The target is the yippee-like protein of Paramecium, with this sequence: MGRLILEYLDGNRIYVCKKCRIHLTNFQNRISKNFKGGTGQAYLFDLGINYHVGLPVDKDLLTGKHTVQDLMCNGCCEIIGWKYIKAFRESEKYKEGKIIIEKYFIEKIKWK

The starting design is a helical minibinder of 88 residues: MRERLIEFFLKNMPGLSPSKAALYADIALDYVERQALAGEGISAEEVEEDEDIYLRLAAKFRSPAKRRLFEQYIRDLIEELKRLRRNQ

Computed backbone of the complex, before any changes:
Amino acid sequence: MGRLILEYLDGNRIYVCKKCRIHLTNFQNRISKNFKGGTGQAYLFDLGINYHVGLPVDKDLLTGKHTVQDLMCNGCCEIIGWKYIKAFRESEKYKEGKIIIEKYFIEKIKWK
Amino acid sequence: MRERLIEFFLKNMPGLSPSKAALYADIALDYVERQALAGEGISAEEVEEDEDIYLRLAAKFRSPAKRRLFEQYIRDLIEELKRLRRNQ
Repeated sequence: MGRLILEYLDGNRIYVCKKCRIHLTNFQNRISKNFKGGTGQAYLFDLGINYHVGLPVDKDLLTGKHTVQDLMCNGCCEIIGWKYIKAFRESEKYKEGKIIIEKYFIEKIKWK
Repeated sequence: MRERLIEFFLKNMPGLSPSKAALYADIALDYVERQALAGEGISAEEVEEDEDIYLRLAAKFRSPAKRRLFEQYIRDLIEELKRLRRNQ
């Protein structure tokens, strides 16, 4: 279990966990909406907060072999996506260090 | 369509790595798909957000001529996708 720290992001377009409403990331960090996970559409983000990760596992994804970790919400501990650790195809290495959160688990809100 | 965008970036940005070409292609593809699907219920804010991301990508072409070529290519891809969906 990673350390539980509740942080808040700059800006007023925040993605929160639908279940527990903790801040996870923001629009400024959204890179692409062209990903898919188990629940449907998923978003690639450059940075997130208030999450922890599981053990690294190798997976064969549509774009080739990757090493990923489950990404879990610090508030409710639900698995909401994954973090890319390693991409074995050169063309996919831009994903390394970035996180995927499935749209199903998050809601965009305006934060003051 | 992703592969075509990757090839476009590799051809028109000398020295661009394959990984950055794929990143730019994914960003461009998001925009093309949004524009072609005419998503009903899209707020003015969401339109501005998508446009801002697209404009930042276009600005990475240092040559104004290359930027215009990119913008035209994107318009052509949008129209191609719209045409394909109308024939469905």

The site on the target includes Phe27, a loop from Arg30 to Asn34, and a helical stretch from Glu90 to Tyr94, along with Arg13, Lys103 and Lys108. All structures and binding outcomes here are computed, not measured in a laboratory. Each round makes substitutions in the baseline, the best binder so far, and is compared with it.

Q: In round 1, what do D30H and E49D do to the starting design?

A: The modelled interface deteriorates, and neither substitution is kept. In the baseline, binder Asp30 hydrogen-bonds to target Ser32 and the backbone of Lys33 and Asn34, while binder Glu49 forms salt bridges with target Arg13 and Lys108. The variant cannot be placed reliably, so its contacts are unknown. Removing one acid or shortening the other could be responsible.

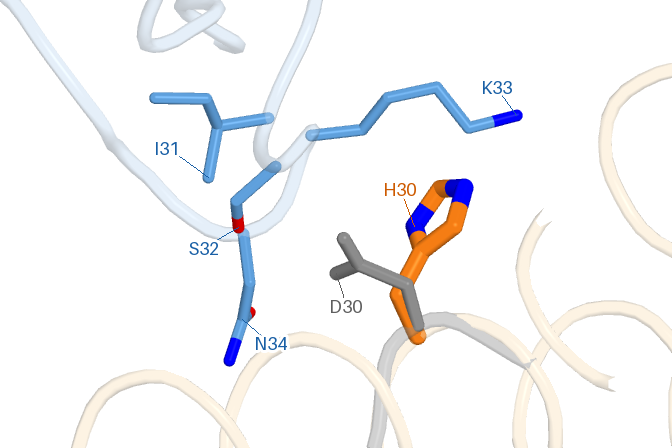
D30H is overlaid on the earlier pose near target Ile31 to Asn34, with the old side chain gray, the new one orange and target residues blue. Here and below, any dashes link polar atoms that lie close in one sampled model; the discussion ignores those that don't recur across predictions.

Q: How does P18E, in helix 2, fare in round 2?

A: The variant is more likely to bind, by the model, and becomes the baseline. Binder Glu18 rests against target Ser91 just as the proline does, so the contacts do not explain the gain. Glutamate may simply suit the helix better.

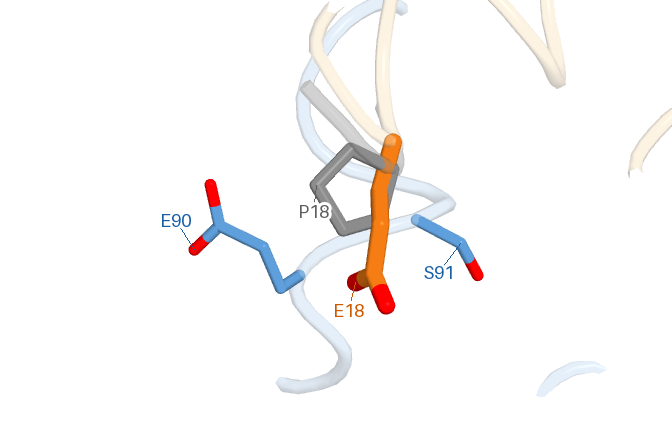
P18E is shown beside target Glu90 and Ser91.

Q: Round 3 pairs L23M with D52E. What follows?

A: The modelled interface improves greatly, and both are carried forward. In helix 2, binder Met23 keeps the leucine's contact with target Tyr94 and also reaches Ile31, which binder Ile27 now touches too. In helix 3, where binder Asp52 has no stable partner, the longer Glu52 forms a salt bridge with target Arg13 and lies against Phe27. Binder Glu49 meanwhile lets go of that arginine. Extra reach plausibly helps at both positions, but their contributions cannot be separated.

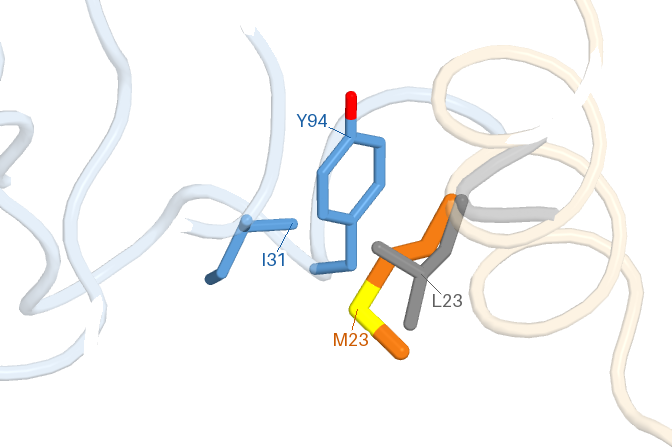
L23M is shown with target Ile31 and Tyr94.

Q: What happens with S19R, E45Q and R56G in round 4?

A: Predicted binding becomes far less likely, so the baseline stands. The variant has no dependable placement on the target. Binder Ser19 hydrogen-bonds to the backbone of target Tyr94, where arginine may be too bulky. E45Q removes the charge that pairs with target Lys110. R56G removes a positive charge near target Arg13, but glycine may loosen helix 3. No single cause is isolated.

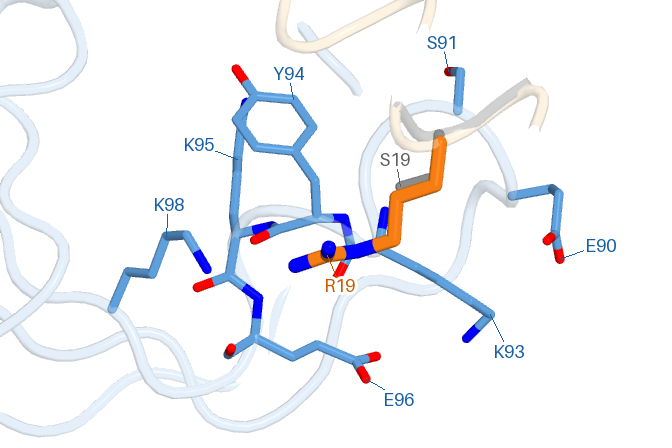
S19R is overlaid on the earlier pose near target Ser91, Lys93 and Tyr94.

Q: What does E49V do by itself in round 5?

A: The modelled interface deteriorates sharply, and valine is not kept. Binder Glu49 lies against target Phe27 and forms a salt bridge with Lys108. With valine, no binding arrangement is predicted with confidence. A short, uncharged side chain probably serves this basic patch poorly.

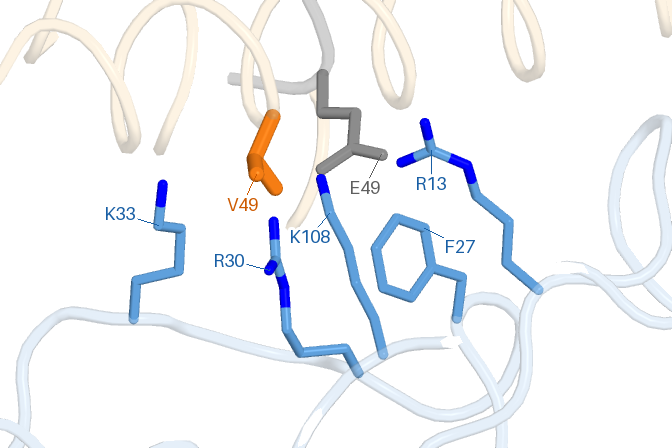
E49V is shown among target Arg13, Phe27, Arg30, Lys33 and Lys108.

Q: How does M23F compare with the baseline in round 6?

A: It is less likely to bind, by the model, and methionine stays. Binder Phe23 still touches target Ile31 and Tyr94, but contacts shift along helix 2, and binder Asp30 loses its hydrogen bond to target Ser32. The rigid ring may nudge the helix where flexible methionine adapts.

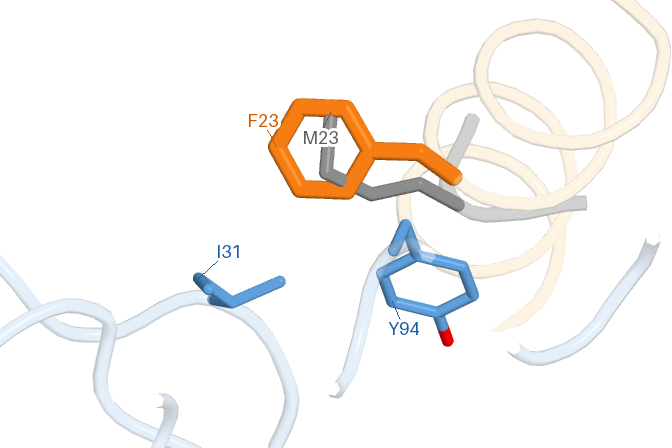
M23F is shown beside target Ile31 and Tyr94.

Q: Round 7 introduces E49Y. What is the result?

A: By the model, binding is much less likely, and the baseline is unchanged. The complex is too uncertain for contacts to be read. Tyrosine could in principle stack on target Phe27, but it lacks the charge that binder Glu49 offers target Lys108, a likely reason for the loss.

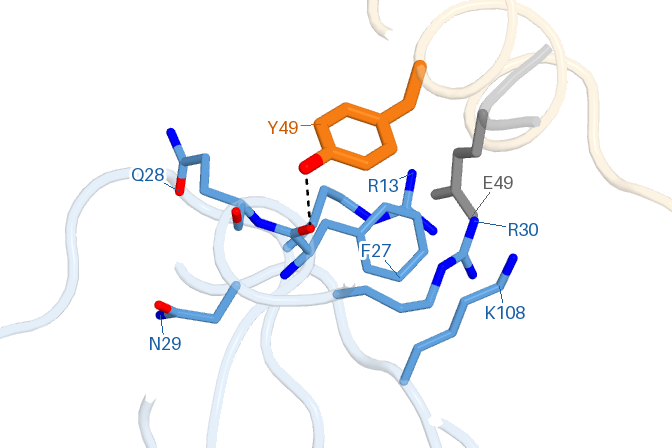
E49Y is shown near target Arg13, Phe27, Arg30 and Lys108.

Q: What comes of S19Y with E49P in round 8?

A: The modelled interface deteriorates severely, and both are dropped. No trustworthy placement emerges. Tyrosine may crowd the target backbone at Tyr94, while proline removes the salt bridge to target Lys108 and may distort binder helix 3. Either substitution could be enough.

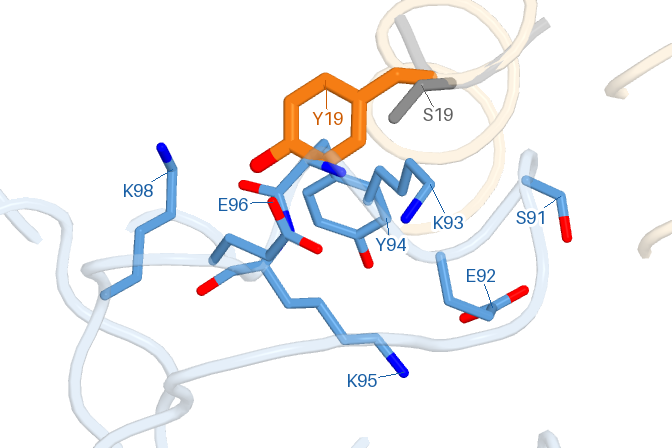
S19Y is overlaid on the earlier pose near target Ser91 to Glu96 and Lys98.

Q: In round 9, what is the effect of D26Q?

A: Predicted binding is less likely, so aspartate remains. Binder Gln26 keeps the hydrogen bond to target Tyr94 and adds packing against it. However, binder Ser19 loses its bond to that residue's backbone, and binder Glu18 and Ala22 leave target Ser91. The longer side chain seems to gain local contact at the expense of the start of helix 2.

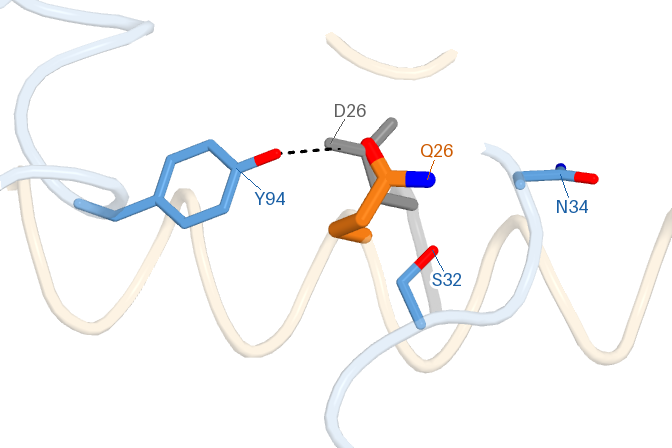
D26Q is shown with target Ser32, Asn34 and Tyr94.

Q: How do E18T, D26V and R34W fare together in round 10?

A: The modelled interface is about as good as before, and the baseline is retained. Binder Thr18 gives up the contact with target Ser91, and binder Val26 trades a hydrogen bond to target Tyr94 for packing. Binder Trp34 replaces a positive charge near target Lys33, leans on that lysine and hydrogen-bonds to target Asn34. Gains and losses may cancel.

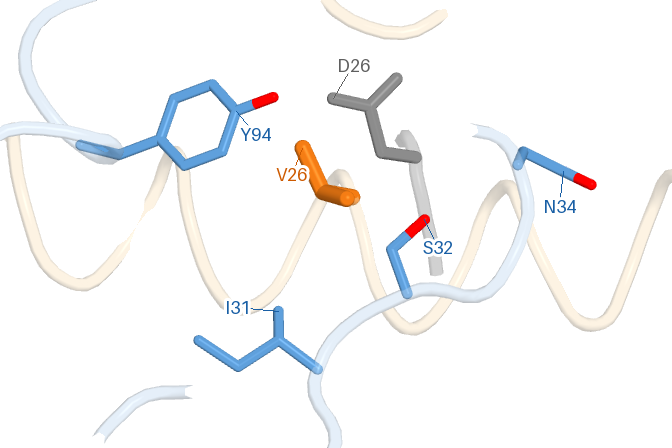
D26V is shown with target Ile31, Ser32, Asn34 and Tyr94.

Q: What does I53V do in round 11?

A: The predicted likelihood of binding is essentially unchanged, and isoleucine stays. Both side chains sit against target Phe27, which suggests that this hydrophobic contact can spare a carbon.

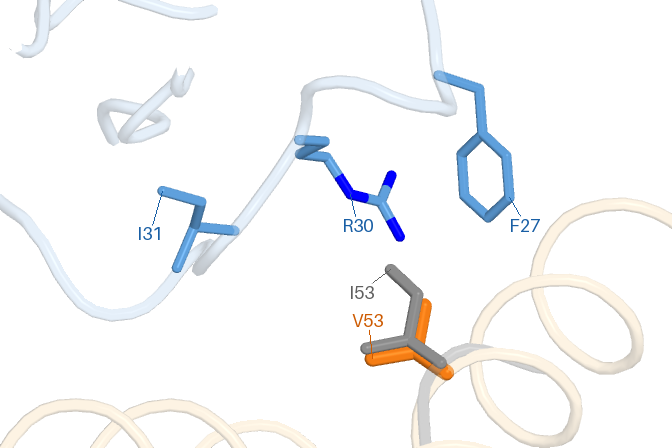
I53V is shown beside target Phe27, Arg30 and Ile31.

Q: Round 12 combines S19M with M23F. How does the pair do?

A: It is far less likely to bind, by the model, and is set aside. Binder Met19 touches target Lys93 and Tyr94 but loses serine's hydrogen bond to the backbone. Binder Phe23 keeps methionine's partners, while binder Asp30 again loses its bond to target Ser32. The drop exceeds that of M23F alone, suggesting that replacing the serine adds a cost.

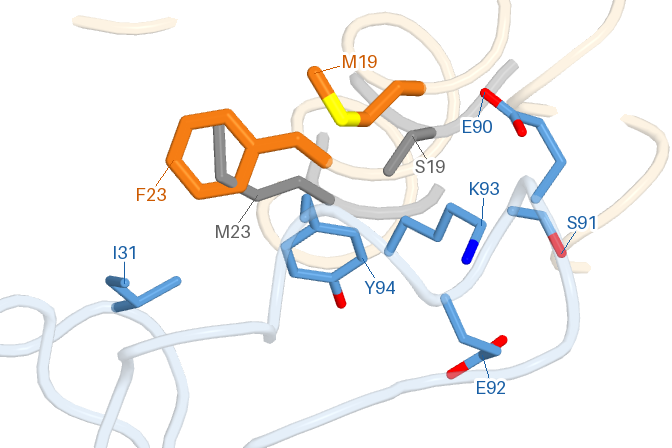
S19M and M23F are shown with target Ile31 and Glu90 to Tyr94.

Q: What do R34S, A44E and K82R bring in round 13?

A: The modelled interface improves, and all three enter the baseline. Binder Arg34 holds a positive charge near target Lys33, whereas Ser34 only grazes that lysine, and binder Asp50 now packs against it. Relief of repulsion is a plausible reason. Binder positions 44 and 82, in helices 3 and 4, make no lasting target contact before or after, though they may contribute indirectly.

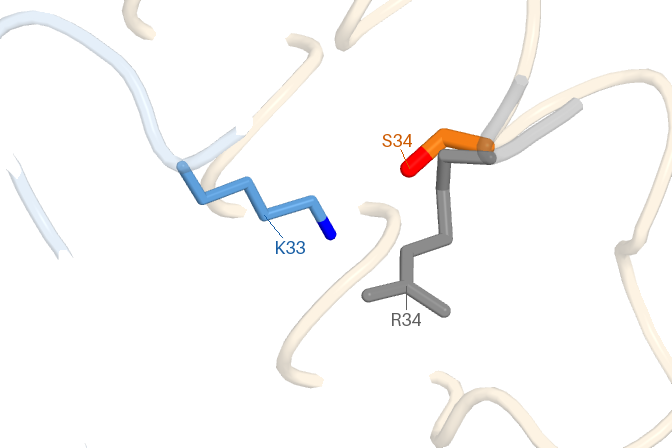
R34S is shown beside target Lys33.

Q: In round 14, what follows from R2E, D26N and E46H?

A: A large deterioration of the modelled interface rules the set out. R2E removes the salt bridge from binder helix 1 to target Glu92, and E46H removes those from helix 3 to target Lys33 and Lys103. Binder Asn26 preserves the hydrogen bond to target Tyr94. The lost charge pairs are the likeliest cause, although none is tested alone.

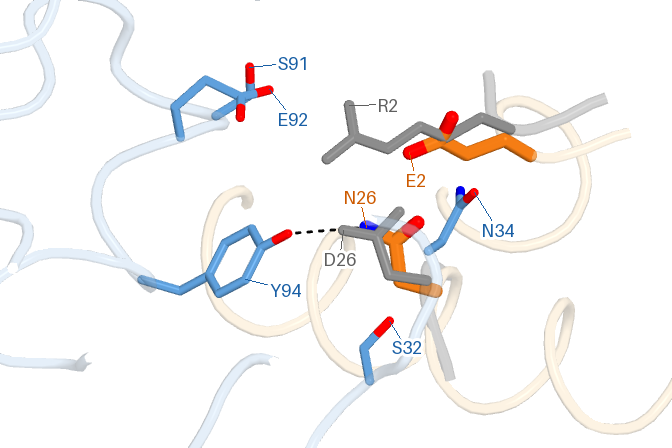
D26N and R2E are shown with target Ser32, Asn34, Ser91, Glu92 and Tyr94.

Q: How does E49F perform in round 15?

A: The model makes it much less likely to bind, so glutamate is retained. In this baseline, binder Glu49 forms salt bridges with target Arg30 and Lys108. Phenylalanine touches both, along with target Arg13 and Phe27, but cannot pair with their side-chain charges. Together with valine and tyrosine, this suggests that packing cannot replace the acid.

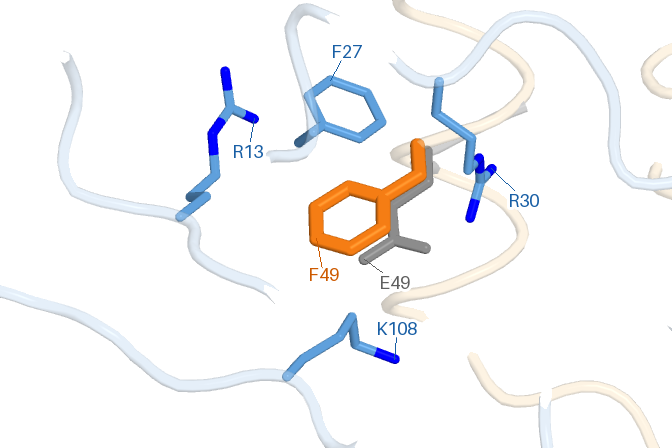
E49F is shown among target Arg13, Phe27, Arg30 and Lys108.

Q: Round 16 makes S19A, D26L and I53R. What happens?

A: The modelled interface deteriorates greatly, and none is kept. Binder Ala19 loses the hydrogen bonds to the backbone of target Lys93 and Tyr94. Binder Leu26 exchanges its bond to target Tyr94 for packing. Binder Arg53 still touches target Phe27 and gains bonds to the loop backbone, but brings a positive charge near target Arg30. Lost hydrogen bonds and repulsion may both contribute.

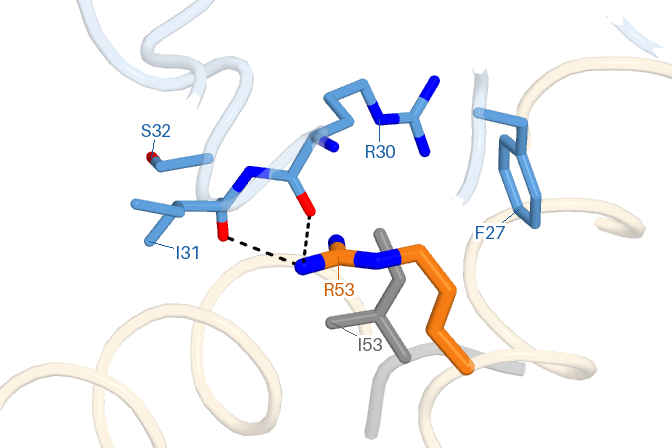
I53R is shown with target Phe27, Arg30, Ile31 and Ser32.

Q: What is the effect of E52S with I53Q in round 17?

A: Binding is less likely, by the model, and the baseline holds. Binder Ser52 loses the salt bridge to target Arg13 and scarcely reaches Phe27. Binder Gln53 stays against target Phe27 and adds hydrogen bonding to Arg30. That bonding apparently fails to offset the losses, though neither substitution is isolated.

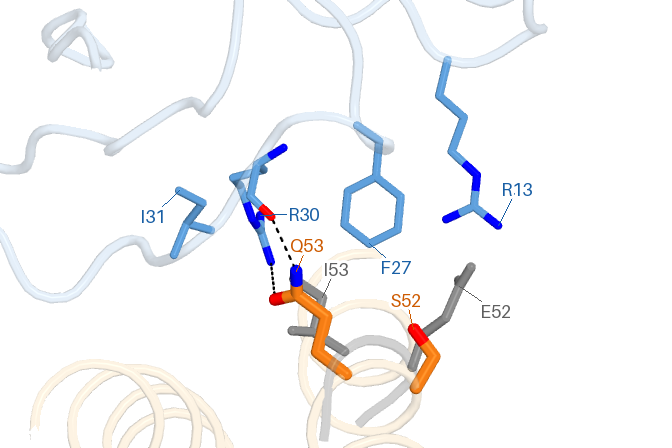
I53Q and E52S are shown with target Arg13, Phe27, Arg30 and Ile31.

The best design of the series carries P18E, L23M, R34S, A44E, D52E and K82R, and by the model it is far more likely to bind than the start. Its interface is predicted with confidence, and its sequence is: MRERLIEFFLKNMPGLSESKAAMYADIALDYVESQALAGEGISEEEVEEDEEIYLRLAAKFRSPAKRRLFEQYIRDLIEELRRLRRNQ

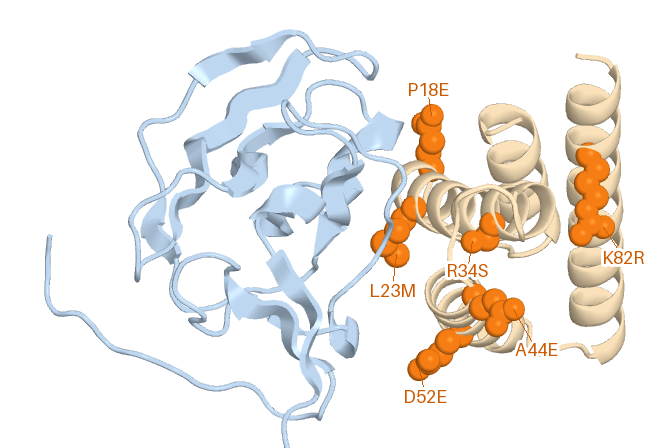
The whole final complex is shown with the target pale blue, the binder pale orange and the side chains that differ from the start as orange spheres.

Against this target, the predictions favor an acidic helix 3 facing the basic residues of the site. Binder position 49 has the clearest preference, for glutamate paired with target Arg30 and Lys108. Binder Glu52 reaches target Arg13, while binder Glu45, Glu46 and Asp50 supply further salt bridges. At binder position 53, either isoleucine or valine serves against target Phe27. In helix 1, binder Arg2 complements target Glu92.

Along binder helix 2, the predictions favor glutamate over proline at 18, a small hydrogen-bonding serine at 19, and flexible methionine at 23 against target Ile31 and Tyr94. The favored design also has aspartates at 26 and 30, bonding to target Tyr94 and the loop, and a neutral residue at 34. The evidence for binder positions 2, 19, 30, 34, 45, 46 and 52 comes from combined substitutions, and that for 50 from contacts alone, so it is less certain. The predictions argue against uncharged side chains at 49, phenylalanine at 23 and glutamine at 26, and more tentatively against bulk at 19 and positive charge near target Arg30 or Lys33.